The target is a PAS domain-containing protein from Rhodospirillales.

Target sequence: MTPEIVWGSARDERRLLDAETVPARHPVRLFHEYYLSRRERDGYLDRKALDPAELVTLLPWVQILEEMEDGSFNHRLIGTAVTDLVGLDNTGKPFGYGISDDFKELRLEEFQAAFRTGDPVFSRSSLMQDDRSFITVIRGVFPGKAGRRRLVYMPLAAEEKRLYE

Starting binder sequence: QLLSKDFFRALVKAALDGDKEWLLGLAKFSLESFKKFIELMKEDGDDEEEIEELEKEYEELEKEYEEAKSR

Predicted starting complex, target first:
Amino acid sequence: MTPEIVWGSARDERRLLDAETVPARHPVRLFHEYYLSRRERDGYLDRKALDPAELVTLLPWVQILEEMEDGSFNHRLIGTAVTDLVGLDNTGKPFGYGISDDFKELRLEEFQAAFRTGDPVFSRSSLMQDDRSFITVIRGVFPGKAGRRRLVYMPLAAEEKRLYE
Amino acid sequence: QLLSKDFFRALVKAALDGDKEWLLGLAKFSLESFKKFIELMKEDGDDEEEIEELEKEYEELEKEYEEAKSR
């Protein structure tokens, strides 16, 4: 047996979480609570069900992606706390711009799992900030829709982030 | 609700008593992201009356933020 499974792949670096493991007051936890209050019976959250006046202080950590006809995803909205964390705003660009194919494929698997189950996927992983530092983030992948199009709501914030402190 | 515009207003007012820079930074991100959502609604062709109402709310929140920032 070859032990090369110790290669640091995206799958080894990412840890799936149960919803209860996401800390209280973390933006992903708060988005999950909102999602539960508005999702449809199939688990999908319709874009028109989002009330931005109710989400004002959470939107900075929220991303919205749209599934294109070819199965790729484009960024429709990237909250400004996410752009600050990442160091650039990829709005209007294809999802996966600037990340390795390994991480992109892992995320796309999470998108498809959320669509298939109608349940969100939660994960913890490392994200390279600008320069040379890494930060641990928690991410949620939530199934959504707008008409016939599928969407992903993807809140993302540093693991230690807490609103209301 | 902790996510709402009422909480936004509480953040802006609390900035006068505490870590003003940090709390105003969150308020600024909130305003900017709220505006981005309104623009997304316009791109989607959402109801014009709903969009107008949200734009008025944005202007009210922006005014409150600017007043707190200037104090």

All structures and binding effects described here were computed rather than measured, and they may be mistaken.

In the first round, the predicted outcome of the binder mutations S4G+F7H+L26Y+D44E was a gain of affinity. On helix 2, L26 had packed only against target W61, whereas Y26 also reached T57 and L163 and hydrogen-bonded to the T57 backbone. On helix 1, H7 kept the phenylalanine's packing and added a hydrogen bond to target T57. The longer E44 extended the aspartate's salt bridges from target R47 and R76 to R149, although it lay near the like-charged E66. G4 retained a backbone hydrogen bond to target E54. The added polar contacts plausibly helped, but no single mutation could be credited. This variant became the baseline, the design on which further mutations were made and judged.

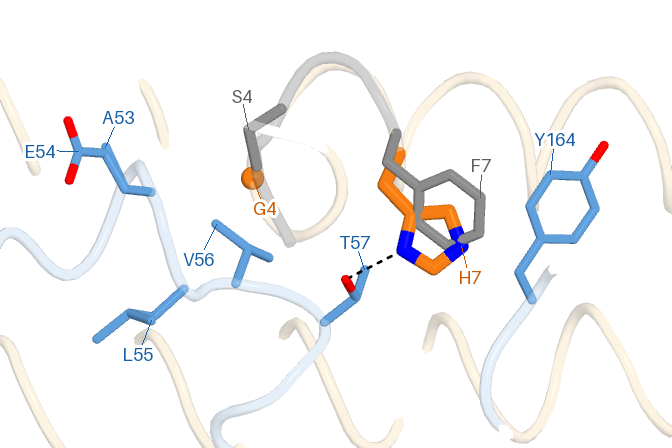
S4G and F7H near target E54, T57 and Y164, with old side chains in gray, new ones in orange and target residues in blue. Here and below, any dashes link polar atoms that lie close in one sampled model; a bond that most other predictions lack is treated as absent in the text.

Edited by S30H+F37Y, the binder was predicted to bind far less strongly. F37 on helix 2 lay in a largely nonpolar patch that included target L50, P52, L59 and L77. Tyrosine occupied the same patch with no hydrogen bond to the target for its hydroxyl, a likely cost. H30 bonded to the target backbone at V56 and T57, but binder H7 and Y26 lost their hydrogen bonds to T57. The baseline was kept.

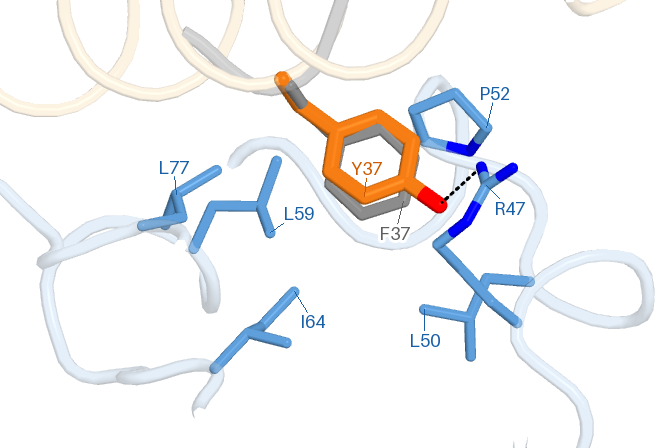
F37Y among target L50, P52, L59 and L77.

The computed outcome of F34L+L40Q for engagement of the target was a large loss, and no reliable bound arrangement emerged. In the baseline, F34 covered target P52, A53 and V56, while L40 lay against R47, R76 and L77. Shrinking the first and making the second polar may both have weakened the hydrophobic face of helix 2.

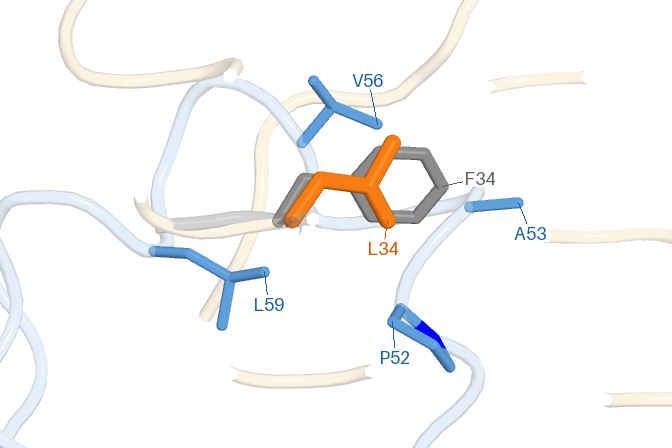
F34L near target P52, A53 and V56, with the variant overlaid on the baseline pose.

For L3E+S30A+L40M+D46T, the prediction was a loss of affinity. L3, in the N-terminal loop, had packed against target L30 and L58 while its backbone bonded to V56 and T57. Glutamate, poorly suited to a leucine surface, held none of these contacts. A30 no longer touched target T57, T46 gave up a salt bridge to R47, and M40 traded R47 for I64. Release of the loop was one plausible cause.

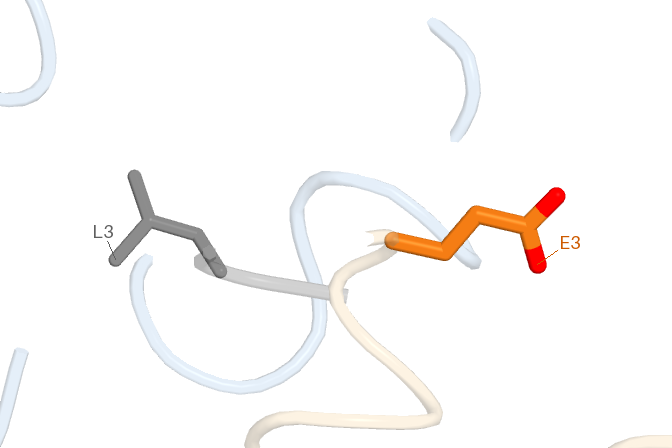
L3E, with the old binder overlaid on the new pose and no target residue close enough to draw.

With S30Q+E44K, binding was expected to be much weaker, and the binder could not be placed with confidence. Lysine put a positive charge where E44 had paired with target R47, R76 and R149, suggesting repulsion. Glutamine may also have been too long for the space S30 occupied against target V56 and T57.

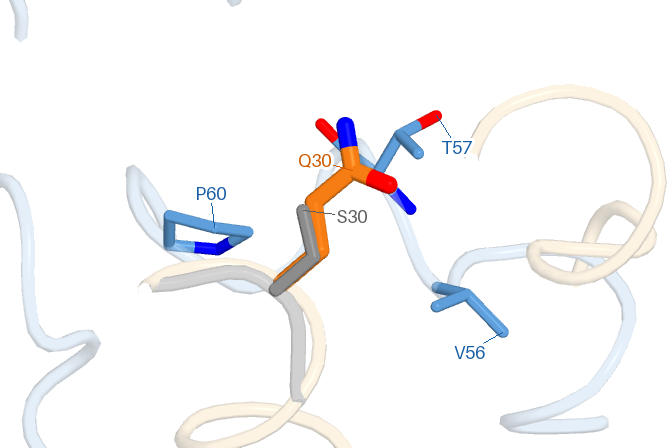
S30Q near target V56, T57 and P60, with the variant overlaid on the baseline pose.

The modelled effect of F37A+M41R on engagement was a large loss, again without a dependable pose. Alanine removed the ring that had filled the target's nonpolar patch, and arginine replaced a methionine resting on target P52. Lost hydrophobic burial and added positive charge were both reasonable explanations.

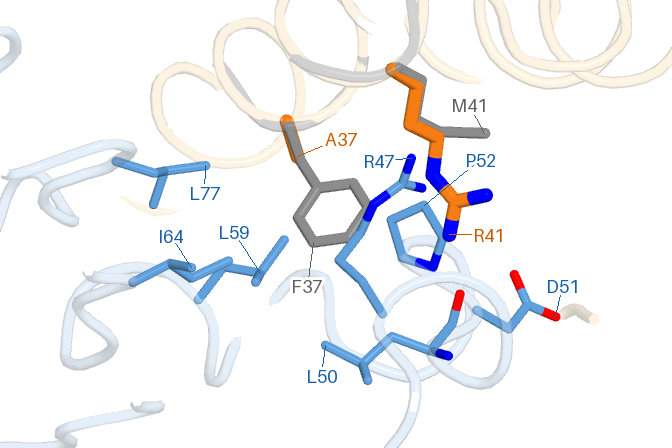
F37A and M41R near target R47, P52 and L59, with the variant overlaid on the baseline pose.

For E43D+D46T, the predicted outcome was essentially no change in affinity. At the end of helix 2, D43 preserved the salt bridge to target R76, although binder E44 lost its own to that residue. In the following loop, T46 no longer paired with target R47. These ion pairs appeared dispensable, perhaps because water competes well for charges at an interface edge. The baseline stood.

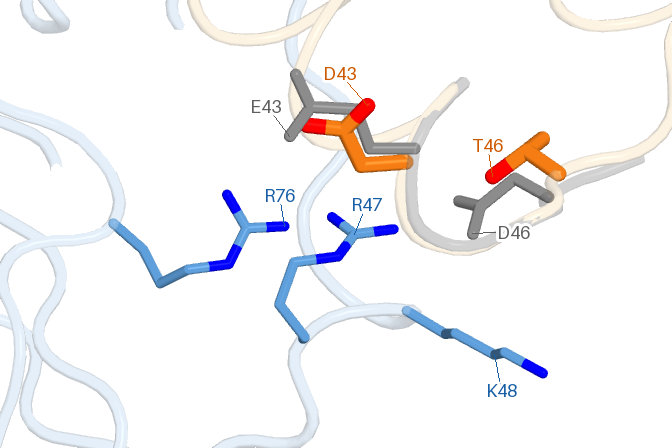
E43D and D46T beside target R47, K48 and R76.

Carrying L2A+L3S+K5N+Y26E, the binder was predicted to bind less strongly. L2 had only grazed the target, and N5 kept the backbone bond to target A53. S3, however, lost the leucine's contacts, and neighbouring G4 let go of target E54. E26 formed a salt bridge with target K161, but this apparently did not make up for the loosened loop and the missing tyrosine ring.

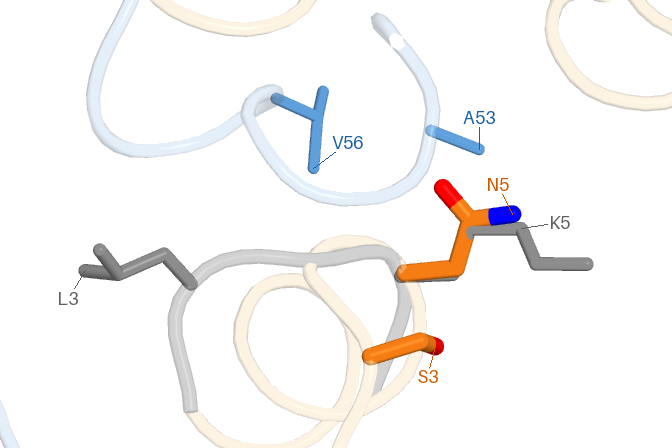
L3S and K5N near target A53 and V56, with the old binder overlaid on the new pose.

The outcome of L3F+H7W+F29H+E44W for engagement was a computed loss. F3 reproduced the leucine's contacts, but W7 lacked the histidine's hydrogen bond to target T57. On helix 2, H29 replaced packing on target A81 and D84 with hydrogen bonds to T80 and D84. W44 exchanged salt bridges for packing on target R47, I64 and L151 and a hydrogen bond to E66. With so many trades, the contacts singled out no cause.

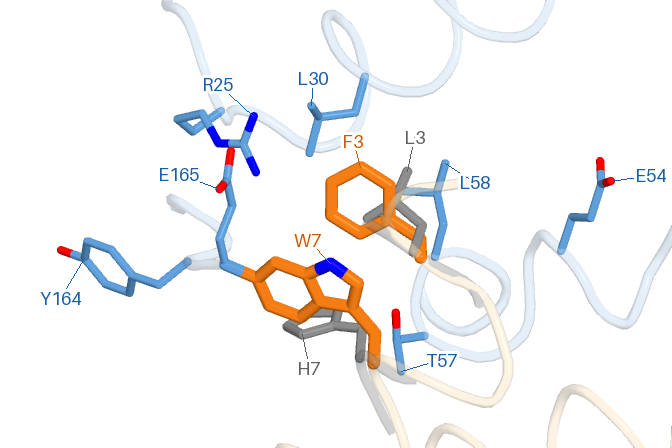
L3F and H7W near target L30, T57, L58 and Y164.

For F29L+K36Q, affinity was predicted to stay about the same. Leucine still covered target P60, T80 and A81, so an aromatic ring seemed unnecessary there. Q36, a little further along helix 2, kept the hydrogen bond to the target I78 backbone while losing the D89 salt bridge and packing on L77. Neither mutation was adopted.

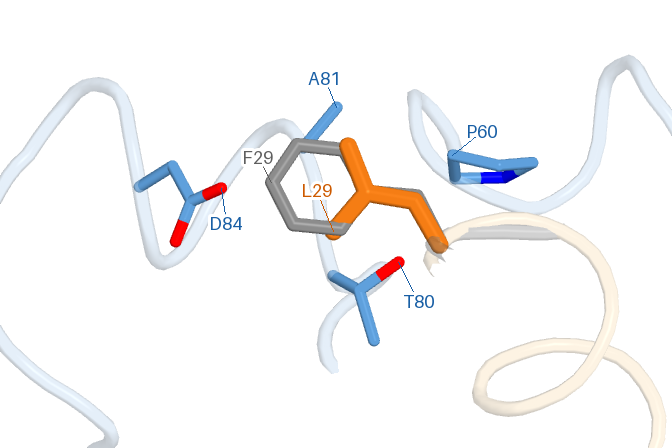
F29L against target P60, T80, A81 and D84.

Edited by L2I+L40Q, the binder was expected to bind far more weakly, and its placement became uncertain. The change at position 2 was conservative and affected a residue that scarcely met the target. Suspicion therefore fell on L40Q, which had now twice accompanied a large loss. A polar amide probably substituted poorly for leucine against target L77 and the aliphatic stems of R47 and R76.

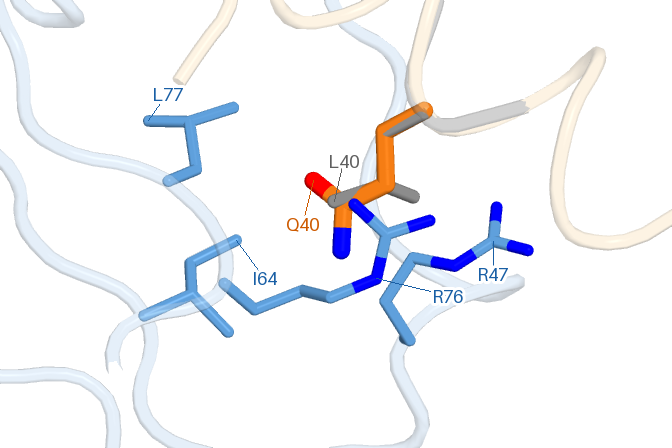
L40Q near target R47, R76 and L77, with the variant overlaid on the baseline pose.

The predicted outcome of E43D+E44M for engagement was no appreciable change. D43 made no persistent contact this time, and M44 merely packed on target R47, so both positions lost their salt bridges at little apparent cost. Position 44 thus tolerated a neutral residue, and any harm from the earlier lysine more likely came from its charge than from the missing acid. The baseline was retained.

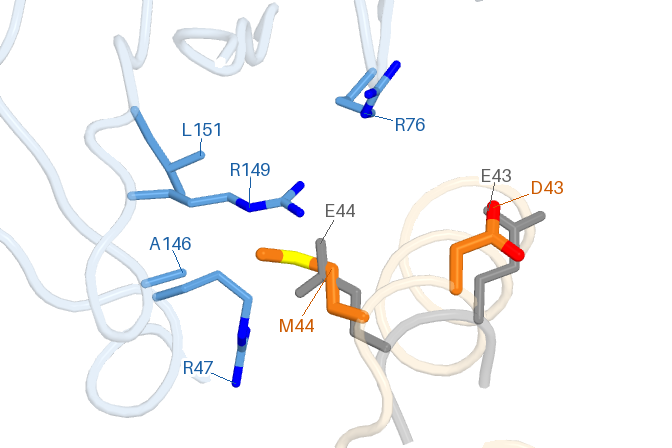
E44M and E43D near target R47, R76 and R149.

For Y26L+S33V+L40F+M41K, the prediction was reduced affinity. S33, in the middle of helix 2, had hydrogen-bonded to both the side chain and backbone of target T80, which valine's side chain could not do. L26 touched only target W61, F40 exchanged L77 for I64, and K41 brought a positive charge close to R47. Any of these could have contributed.

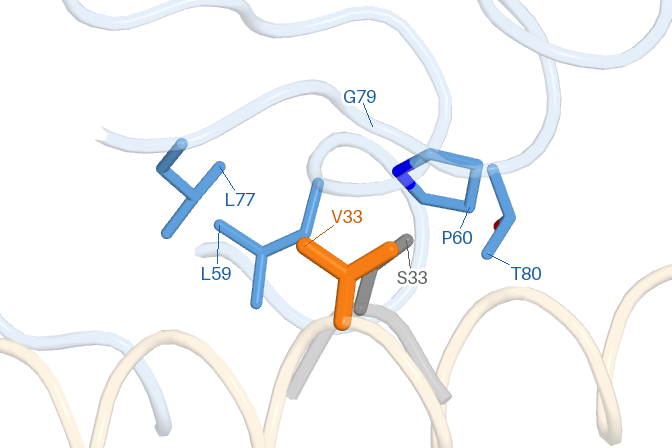
S33V near target L59, G79 and T80.

With L3F+S30T+L40A+L54F, the binder was modelled as binding far less strongly. F3 kept the loop's backbone bonds, T30 kept the serine's packing, and F54 on helix 3 added target D51 to its contact with P52. The clearest deficit was A40, which only brushed target R76, again suggesting that this position needed a sizeable nonpolar side chain.

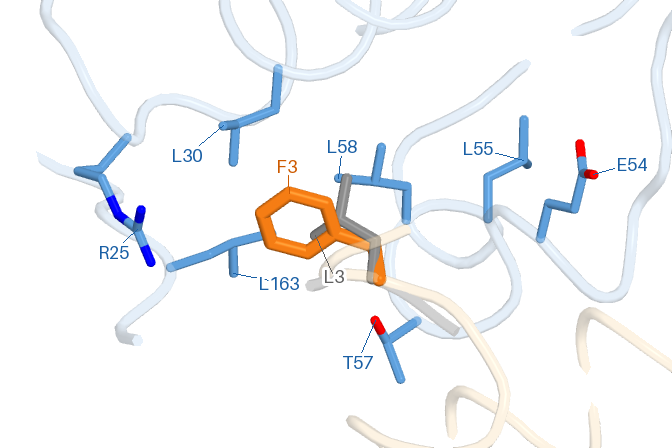
L3F near target L30, T57 and L163.

The outcome of L3R+H7N+Y26L+F37V for engagement was a predicted loss. R3 gave up the leucine's packing and backbone bonds, while N7 and L26 both lacked their predecessors' hydrogen bonds to target T57. V37 still touched target P52, L59 and L77 but no longer reached R47 or L50. Both ends of the interface seemed to have loosened.

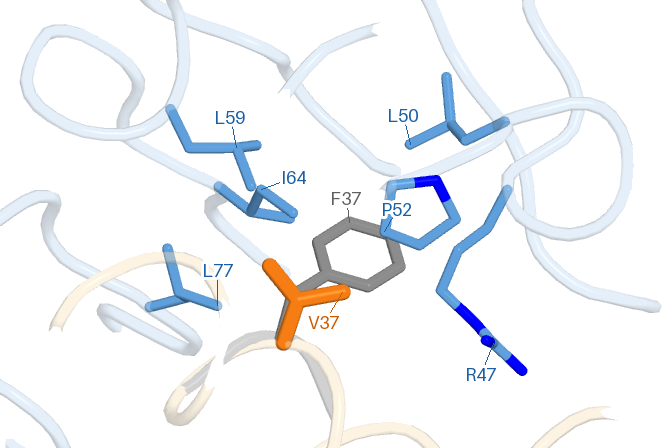
F37V among target L50, P52, L59 and L77.

For H7E+Y26R+E32Q+E44R, the computed result was a large loss of affinity, with no trustworthy pose to inspect. Charged side chains replaced the rings that had bonded to target T57, and E32Q altered a residue resting on T80. R44, like the earlier lysine, would have faced the target's arginine cluster, making repulsion a plausible contributor.

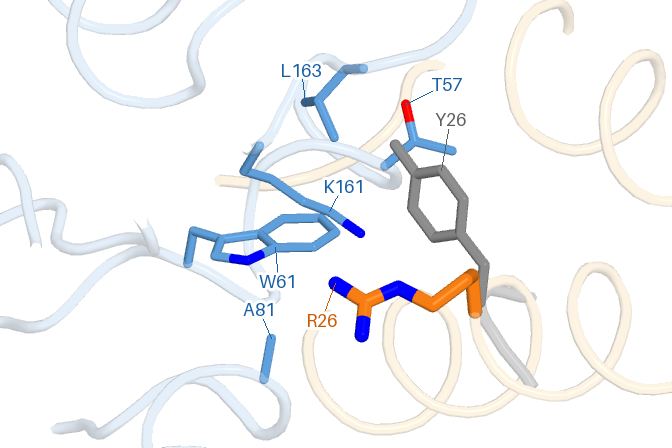
Y26R near target T57, W61 and K161, with the variant overlaid on the baseline pose.

Edited by L2Y+L11V, the binder was predicted to bind more strongly. The new side chains did little to explain this: Y2 made no lasting contact, and V11 on helix 1 only grazed target Y164. Elsewhere, binder H7 exchanged packing on Y164 for a hydrogen bond to its backbone, L23 gained packing on Y164, and F34 reached target L59, although K5 lost its backbone bond to A53. The benefit may have been indirect, through a resettling around the target's C-terminus. This variant became the baseline.

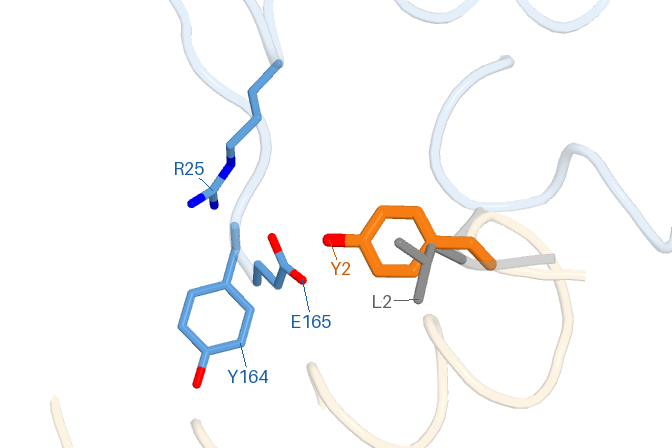
L2Y near target R25, Y164 and E165.

The modelled outcome of H7F+F8L+K36L+F37M for engagement was a large loss, and no convincing complex formed. The side chains of F7 and L36 could not supply the hydrogen bonds that H7 and K36 had made to target T57, Y164 and I78. L8 and M37 replaced rings that had packed on target V56 and in the L59 patch, respectively. Their separate effects could not be resolved.

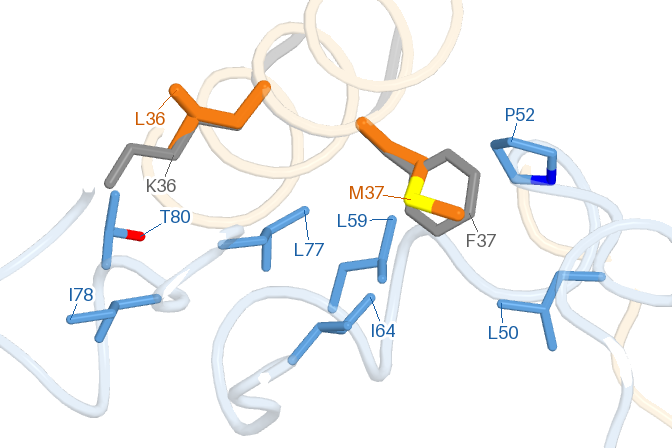
F37M and K36L near target L59, L77 and I78.

For Q1Y+Y26N, the predicted outcome was a large loss of affinity. Position 1 had no stable contact before or after, which pointed to Y26N. Tyrosine had packed on target T57, W61 and Y164 and bonded to the T57 backbone, whereas the short asparagine merely skimmed K161. Binder F8 and S30 also slipped off T57. The baseline was unchanged.

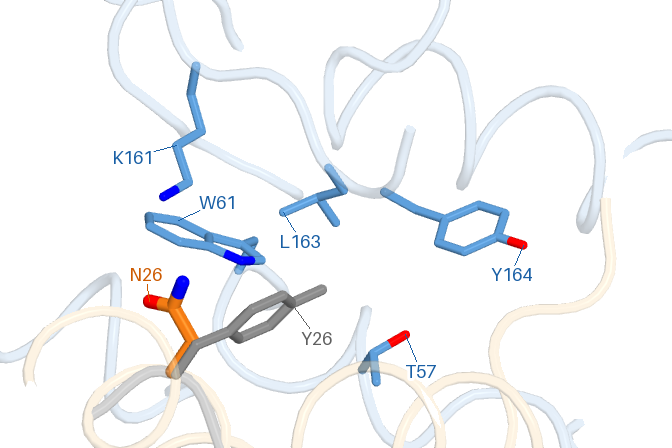
Y26N near target T57, W61, K161 and Y164.

The best design overall therefore carried L2Y+S4G+F7H+L11V+L26Y+D44E, with a confidently modelled interface and stronger predicted binding than the starting binder.

Final binder sequence: QYLGKDHFRAVVKAALDGDKEWLLGYAKFSLESFKKFIELMKEEGDDEEEIEELEKEYEELEKEYEEAKSR

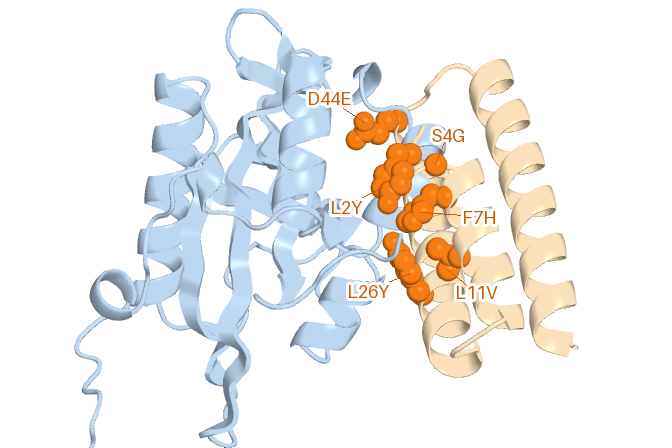
The final complex, with the target in pale blue, the binder in pale orange and side chains that differ from the start as orange spheres.

For this target, the predictions favored a hydrophobic face on binder helix 2, with phenylalanines at 34 and 37 and leucine at 40 covering the surface around target P52, L59 and L77. Position 29 accepted phenylalanine or leucine. Around target T57 and Y164, they favored rings able to hydrogen-bond, Y26 and H7, together with L3 holding the N-terminal loop in place. Small serines were preferred at 30 and 33, the latter bonding to target T80, and lysine or glutamine served at 36. Because mutations came in groups, these preferences remained inferences, best supported at 26 and 40. The salt bridges from positions 36, 43, 44 and 46 could be given up in the combinations tried. The predictions argued against positive charge at 41 or 44, polar residues at 3 or 40, and shrinking the side chains at 26, 37 or 40.